Engineer: A leucine, set between a proline and an isoleucine in a long loop, marks the site on our target, UPF0125 protein A9E74_00569 from Pseudomonadota.

The target sequence is: MEPVNAKLITVEIAYALPDEQVILSLEVPDNTTVEQAVKRSGILERYPQINIEKDKVGIFGKICKMDATLSHKDRIEIYRPLIADPKESRRQKAEMEKKNKTAEAAND

The starting minibinder is: QKEEEEAEEIIEEGVKELIKKYPKMSALAVLNQFYNDYPELAKEHPDEVARIFKRYFGDDEVEEAFEAIEEFFN

Structure prediction before any mutation:
Amino acid sequence: MEPVNAKLITVEIAYALPDEQVILSLEVPDNTTVEQAVKRSGILERYPQINIEKDKVGIFGKICKMDATLSHKDRIEIYRPLIADPKESRRQKAEMEKKNKTAEAAND
Amino acid sequence: QKEEEEAEEIIEEGVKELIKKYPKMSALAVLNQFYNDYPELAKEHPDEVARIFKRYFGDDEVEEAFEAIEEFFN
């Protein structure tokens, strides 16, 4: 009786938080999908803000579908949605305008 | 002149800090974070952001990252 020879691959799951980079490594069968690897890693339980139905994922910076299959040493990245925060945009603009007003005050 | 130098300096310092914080992540992942940290600079200075990113990532990788942002993250 031959042992089960499922080929295991090593994959990583990366998630960038404001304060830290989180990288989880796991071994999965070579027919594992991105969704299966993300769910098996425990990252969804650790970071409940991740919405697997809406957030984009990619492999080495290329967007992929959740049912994409994986290769050995693939790194899955989970991307955060873009933040449309007008308060933060205004803060950056106000700081640039403050510096411009300093230069223009010498002109007035 | 002075504004142009200040924008480039802010962009590059932001990119350096993100790369230091996320040393194993792709250009797309870092660019995604840059858009969230500096949304106005990313929208108003996309060519300068791309030029600075190409100092730290491959040219093709950066171009693919910008295309992905435009196609999938609007």
């Amino acid at each position: 009786m031959e042992p089960v020879n499922a080929k295991l691959i090593t994959v990583e799951i990366a998630y960038a938080l404001p304060d830290e980079q989180v990288i989880l490594s796991l071994e999965v069968p070579d027919n594992t999908t991105v969704e299966q690897a993300v769910k098996r890693s425990g990252i969804l339980e650790r970071y409940p803000q991740i919405n697997i139905e809406k957030d984009k994922v990619g492999i080495f910076g290329k967007i992929c579908k959740m049912d994409a299959t994986l290769s050995h040493k693939d790194r899955i990245e989970i991307y955060r949605p873009l933040i449309a925060d007008p308060k933060e945009s205004r803060r950056q603009k106000a700081e640039m305008e403050k510096k411009n007003k300093t230069a223009e005050a010498a002109n007035d | 002149q002075k504004e142009e130098e200040e924008a480039e300096e802010i962009i590059e310092e932001g990119v350096k800090e993100l790369i230091k914080k996320y040393p194993k992540m792709s250009a797309l992942a870092v660019l995604n974070q840059f858009y969230n940290d500096y949304p106005e600079l990313a929208k108003e200075h996309p060519d300068e952001v791309a030029r600075i990113f190409k100092r730290y990532f491959g040219d093709d990788e950066v171009e693919e990252a910008f295309e992905a942002i435009e196609e999938f993250f609007n």

Analyst: Every structure and binding outcome here is a computed prediction, not a measurement. That leucine is the target's L82. Mutations are always in the binder, and the residues they touch are the target's.

Engineer: Take Q1->S/D37->E. Q1, at the N-terminus, has no lasting contact, and D37 in helix 2 grazes E88 and Q92. Does this mutant outperform the starting design?

Analyst: No, predicted binding is on par. E37 forms a salt bridge with R80, but the binder's N36 leaves L82, so the changes may cancel. The starting design remains the parent sequence.

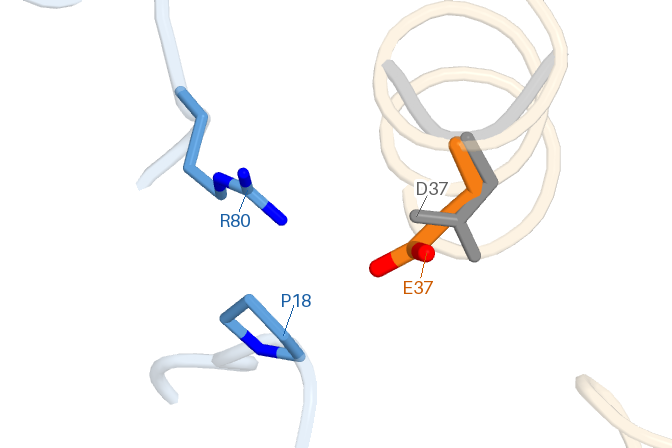
D37->E near the target's P18 and R80, with the old side chain gray, the new one orange and target residues blue. Here and below, any dashes link polar atoms that lie close in one sampled model; the text follows the consensus of the predictions, so the two can differ.

Engineer: What does K43->Q/F72->L do to affinity? K43 in helix 3 has no stable partner, and F72 in helix 5 rests on I63.

Analyst: It raises predicted affinity, and this becomes the parent sequence. The pose shifts: Q43 hydrogen-bonds to the D85 backbone, while L72 nestles against K56, Y79 and L82 and makes a backbone hydrogen bond with L82. Leucine may fit where the rigid ring cannot, though either mutation could be responsible.

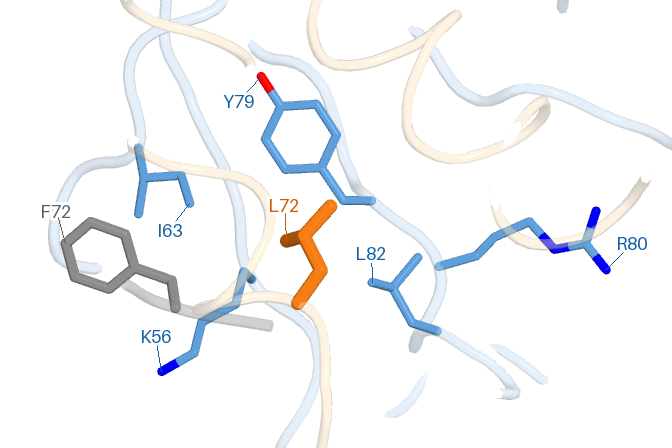
F72->L with the target's K56, I63, Y79 and L82.

Engineer: What's the likely effect of F73->I? In this pose F73, just past helix 5, lies across L82, A84, D85 and P86.

Analyst: A large predicted loss in binding. I73 keeps only L82. A short, branched side chain probably cannot cover the loop as the flat ring does.

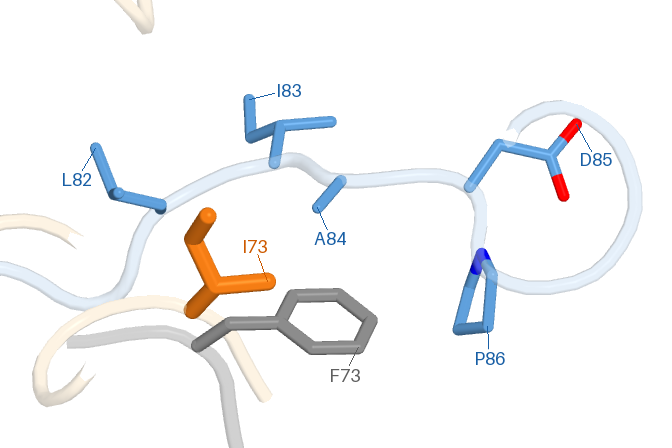
F73->I beside the target's loop from L82 to P86.

Engineer: K21 in helix 1 touches D19 and hydrogen-bonds to the P18 backbone. Y22, in the following loop, contacts A16, E20 and Q21 and bonds to the L17 backbone. After K21->T/Y22->Q, is binding up, down or flat?

Analyst: Down, in the prediction. T21 only brushes Q21, and Q22 retains just A16. Losing both backbone bonds plausibly loosens this edge of the interface.

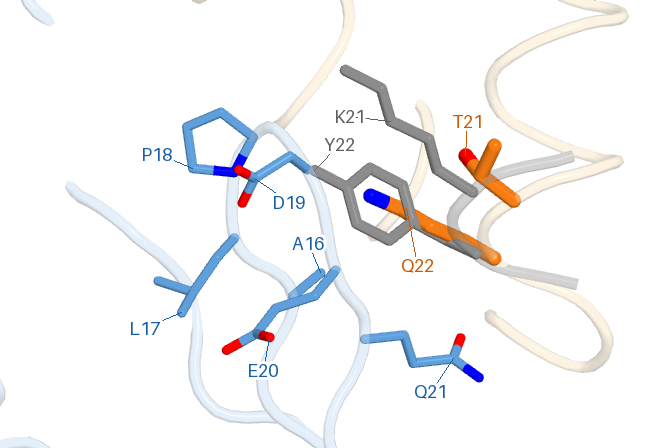
K21->T/Y22->Q along the target's A16 to Q21.

Engineer: Might Q33->L/P39->K bind more poorly? Q33 in helix 2 skims R80, and P39 in helix 3 skims A84.

Analyst: Yes, poorer binding is expected. Yet L33 settles on A16 and K39 on A84, so the contacts don't explain the loss.

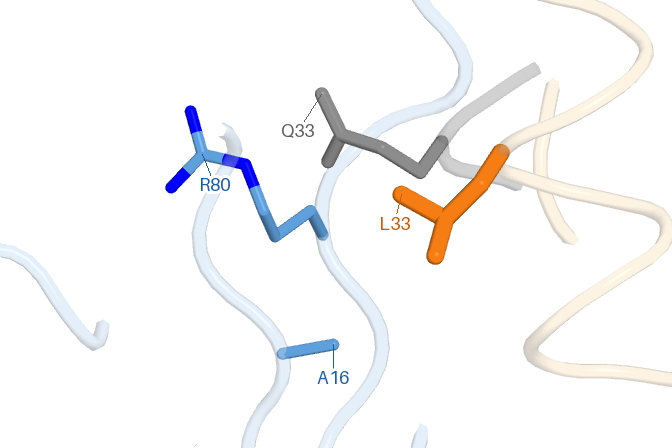
Q33->L near the target's A16 and R80.

Engineer: In helix 5, E70 leans on K87, and L72 sits against K56, Y79 and L82. Does E70->I/L72->K beat the parent sequence?

Analyst: No, it is predicted to underperform. I70 just reaches R90. K72 bonds to K56 through its backbone and touches I63, but gives up Y79 and L82. Both changes make the charge less favorable near target lysines, which may contribute.

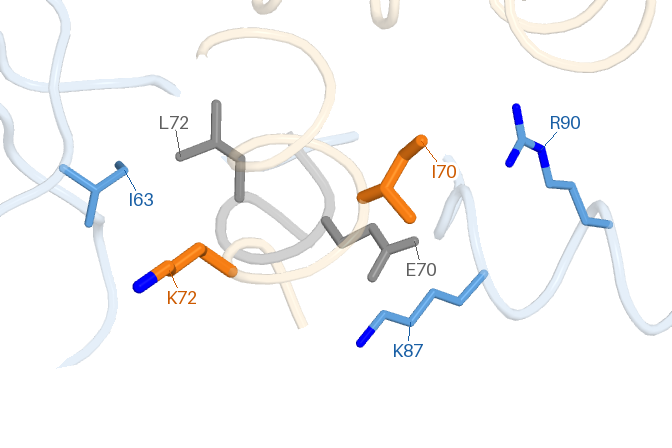
E70->I/L72->K with the target's I63, K87 and R90.

Engineer: What does L72->G alone do, removing the side chain that meets K56, Y79 and L82?

Analyst: It lowers predicted affinity. G72 scarcely touches K56, and the binder's F73 loses A84. The leucine seems both to fill space and to steady its neighbors.

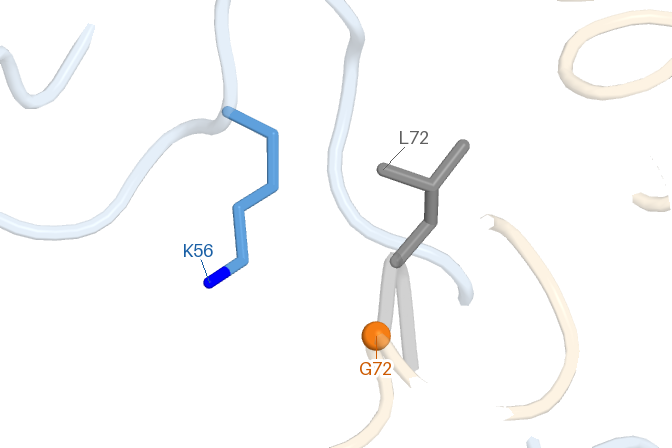
L72->G near the target's K56.

Engineer: L28 in helix 2 sits against G61, I63 and Y79. What should L28->H do?

Analyst: Likely a large loss in binding. H28 keeps all three partners and even adds hydrogen bonds to Y79 and the G61 backbone. Those probably fail to repay the cost of burying a polar ring in a greasy patch.

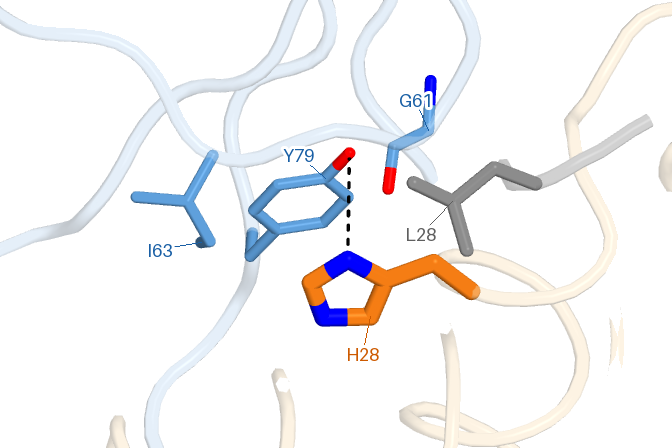
L28->H against the target's G61, I63 and Y79.

Engineer: Also in helix 2, A29 touches Y79, and Y35 covers L82 and P86. Up, down or flat after A29->Y/Y35->V?

Analyst: Predicted binding goes down. Y29 spreads over A14, Y15, A16, E77 and Y79, with hydrogen bonds to the target backbone. But V35 loses P86, and the binder's K21, Y22 and P23 each shed a contact. The added bulk may displace that stretch, or the missing Y35 ring may be the cost.

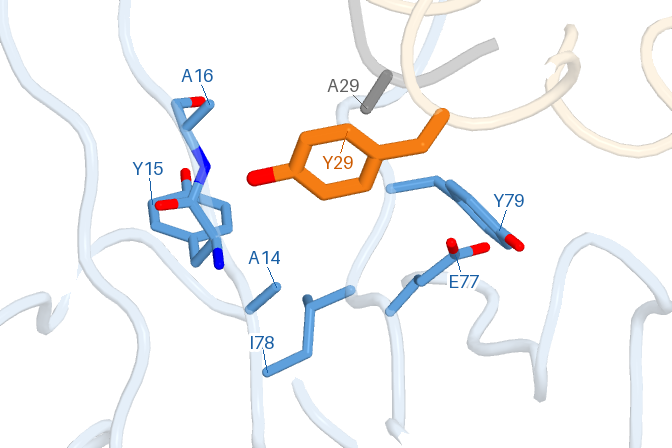
A29->Y with the target's A14, Y15, A16, E77 and Y79.

Engineer: Could I69->H/E70->Q weaken binding? In helix 5, I69 touches L82 and E70 touches K87.

Analyst: Yes, far weaker binding is expected. The pose shifts, H69 stays on L82, and Q70 has no lasting partner. A polar ring against leucine and a lost negative charge beside lysine are both plausible causes.

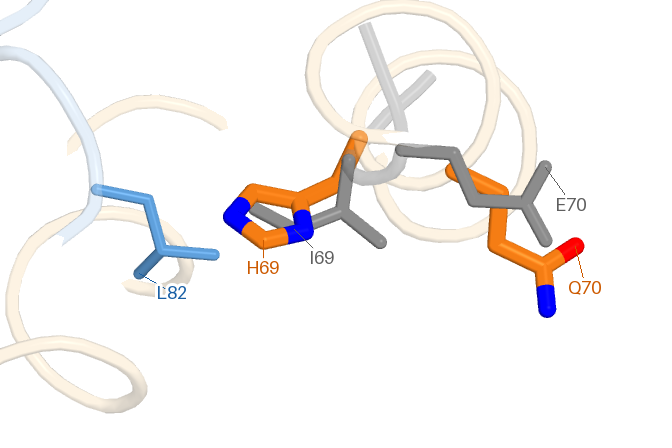
I69->H/E70->Q near the target's L82.

Engineer: Is L28->F/L72->M better than the parent sequence? L28 contacts G61, I63 and Y79, while L72 contacts K56, Y79 and L82.

Analyst: No, the prediction is weaker binding. F28 keeps the same partners, but M72 loses Y79 and the backbone bond to L82. Both replacements are hydrophobic, so shape apparently matters at one or both positions.

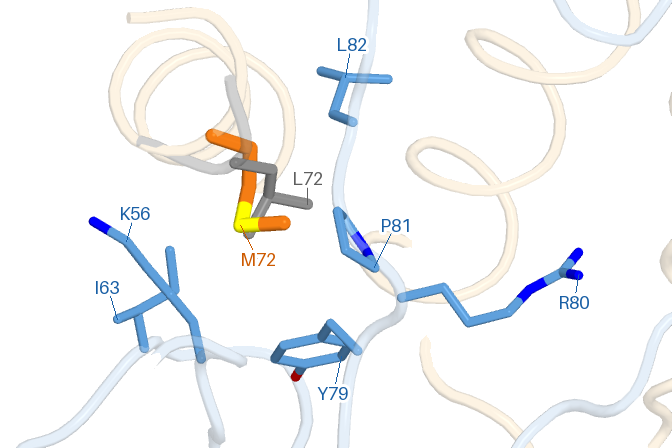
L72->M among the target's K56, I63, Y79 and L82.

Engineer: How does P39->Y/F73->L affect affinity? P39 grazes A84, and F73 spans L82, A84, D85 and P86.

Analyst: Predicted affinity falls sharply. Y39 rests on A84, but L73 holds only L82, as isoleucine did. That again suggests a need for the ring, although the mutation at 39 could contribute.

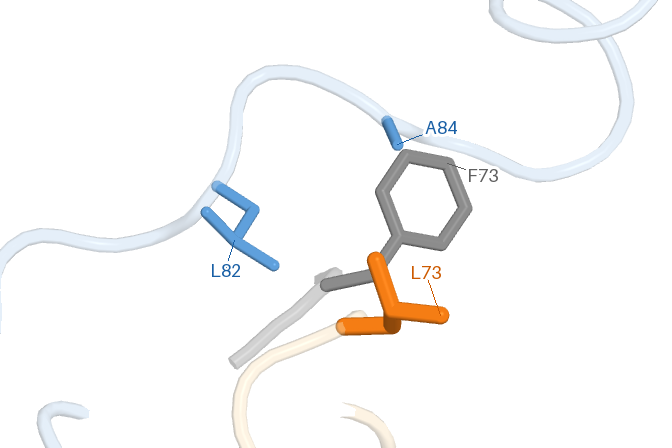
F73->L near the target's L82 and A84.

Engineer: What's likely with L72->Q, at that same spot against K56, Y79 and L82?

Analyst: A predicted loss. Q72 retains only K56. Its polar amide presumably suits Y79 and L82 less well than leucine's hydrocarbon tip.

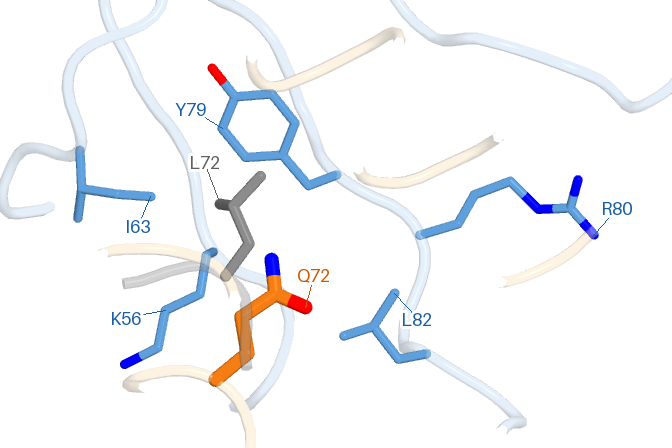
L72->Q among the target's K56, I63, Y79 and L82.

Engineer: Up, down or flat for Q1->S by itself? Q1 still has no regular target contact.

Analyst: Up, as modelled, and it becomes the parent sequence. S1 has no regular contact either, so the interface offers no explanation. The same mutation brought no gain when paired with D37->E on the starting design.

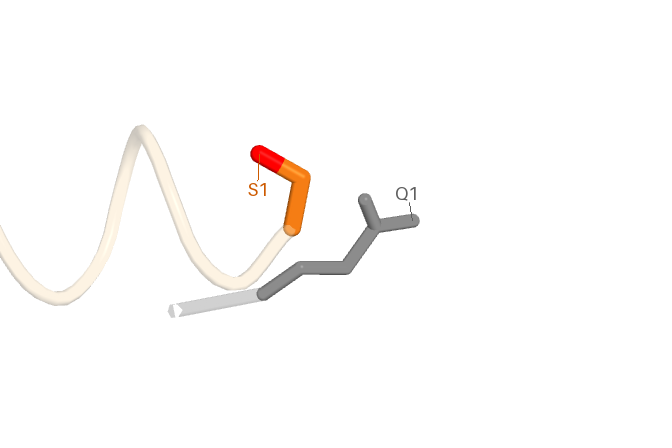
Q1->S, with no target residue close enough to be drawn.

Engineer: Might A68->G/I69->V bind less well? In helix 5, A68 touches I63 and I69 touches L82.

Analyst: No, predicted binding is similar, so the parent sequence stays. G68 nearly leaves I63, V69 keeps L82, and the binder's E64 picks up K62. A smaller hydrophobic residue seems acceptable at 69.

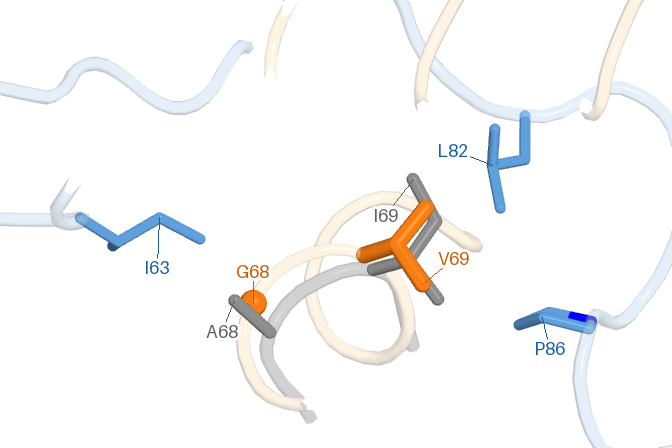
A68->G/I69->V with the target's I63, L82 and P86.

Engineer: Q33 lightly touches A16 and R80, and E44 in helix 3 grazes S89. Does Q33->V/E44->R outperform the parent sequence?

Analyst: Yes, it is predicted to, and both mutations carry forward. V33 only brushes A16, and R44 has no stable partner. The binder's Y22 gains a hydrogen bond to the P18 backbone, but that also appears in weaker mutants, so the cause is unclear.

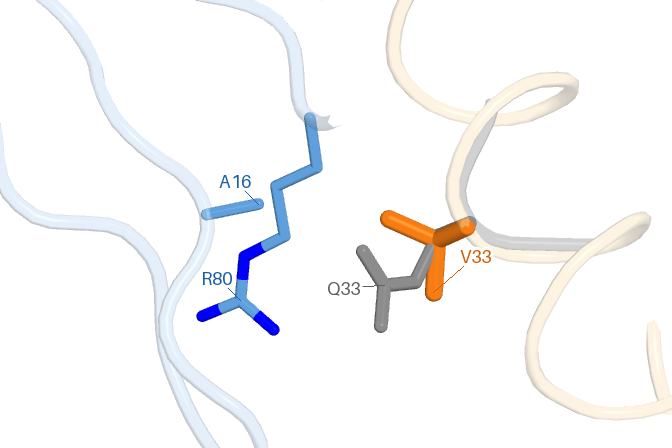
Q33->V near the target's A16 and R80.

Engineer: What does Y22->H/S26->N do? Y22 contacts A16, E20 and Q21 and bonds to the L17 and P18 backbones. S26, in the same binder loop, hydrogen-bonds to E77 through both backbone and side chain.

Analyst: It lowers predicted affinity. H22 trades the P18 bond for one to the E20 backbone, N26 loses the backbone bond to E77, and the binder's K21 lets go of P18. The loop probably sits less snugly, though the two effects can't be separated.

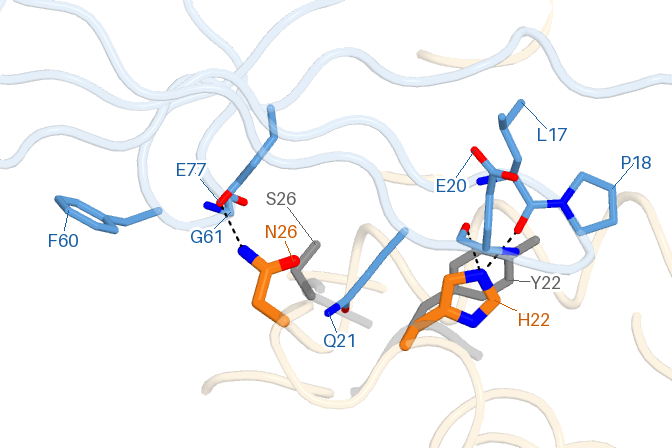
Y22->H/S26->N with the target's L17, P18, E20, Q21 and E77.

Engineer: Which design comes out best overall?

Analyst: The one carrying Q1->S/Q33->V/K43->Q/E44->R/F72->L. It is predicted to bind far better than the start, with a confidently modelled interface.

Its sequence is: SKEEEEAEEIIEEGVKELIKKYPKMSALAVLNVFYNDYPELAQRHPDEVARIFKRYFGDDEVEEAFEAIEELFN

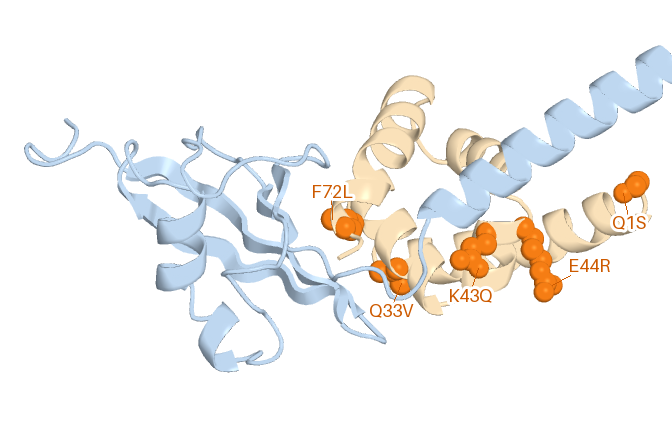
The final complex, with the target pale blue, the binder pale orange and side chains that differ from the start as orange spheres.

Engineer: So what does this target want from a binder?

Analyst: The predictions favor a well-fitted hydrophobic core: leucine at binder position 28 against G61, I63 and Y79, leucine at 72 against K56, Y79 and L82, and phenylalanine at 73 along the loop from L82 to P86. Isoleucine or valine at 69 also suits L82.

Around that core, the evidence comes from paired mutations or retained contacts. It favors the binder's K21, Y22 and S26 for hydrogen bonds to the target's P18, L17 and E77, small A29 against Y79, and Y35 over L82 and P86. The binder's N32, N36 and Q43 bond to the target loop's backbone, and its E70 offers a negative charge to K87 and R90.

The predictions disfavor polar replacements at 28 or 72, glycine at 72, and branched aliphatic side chains in place of the ring at 73. Extra hydrogen bonds or contacts alone are no reason to expect tighter binding.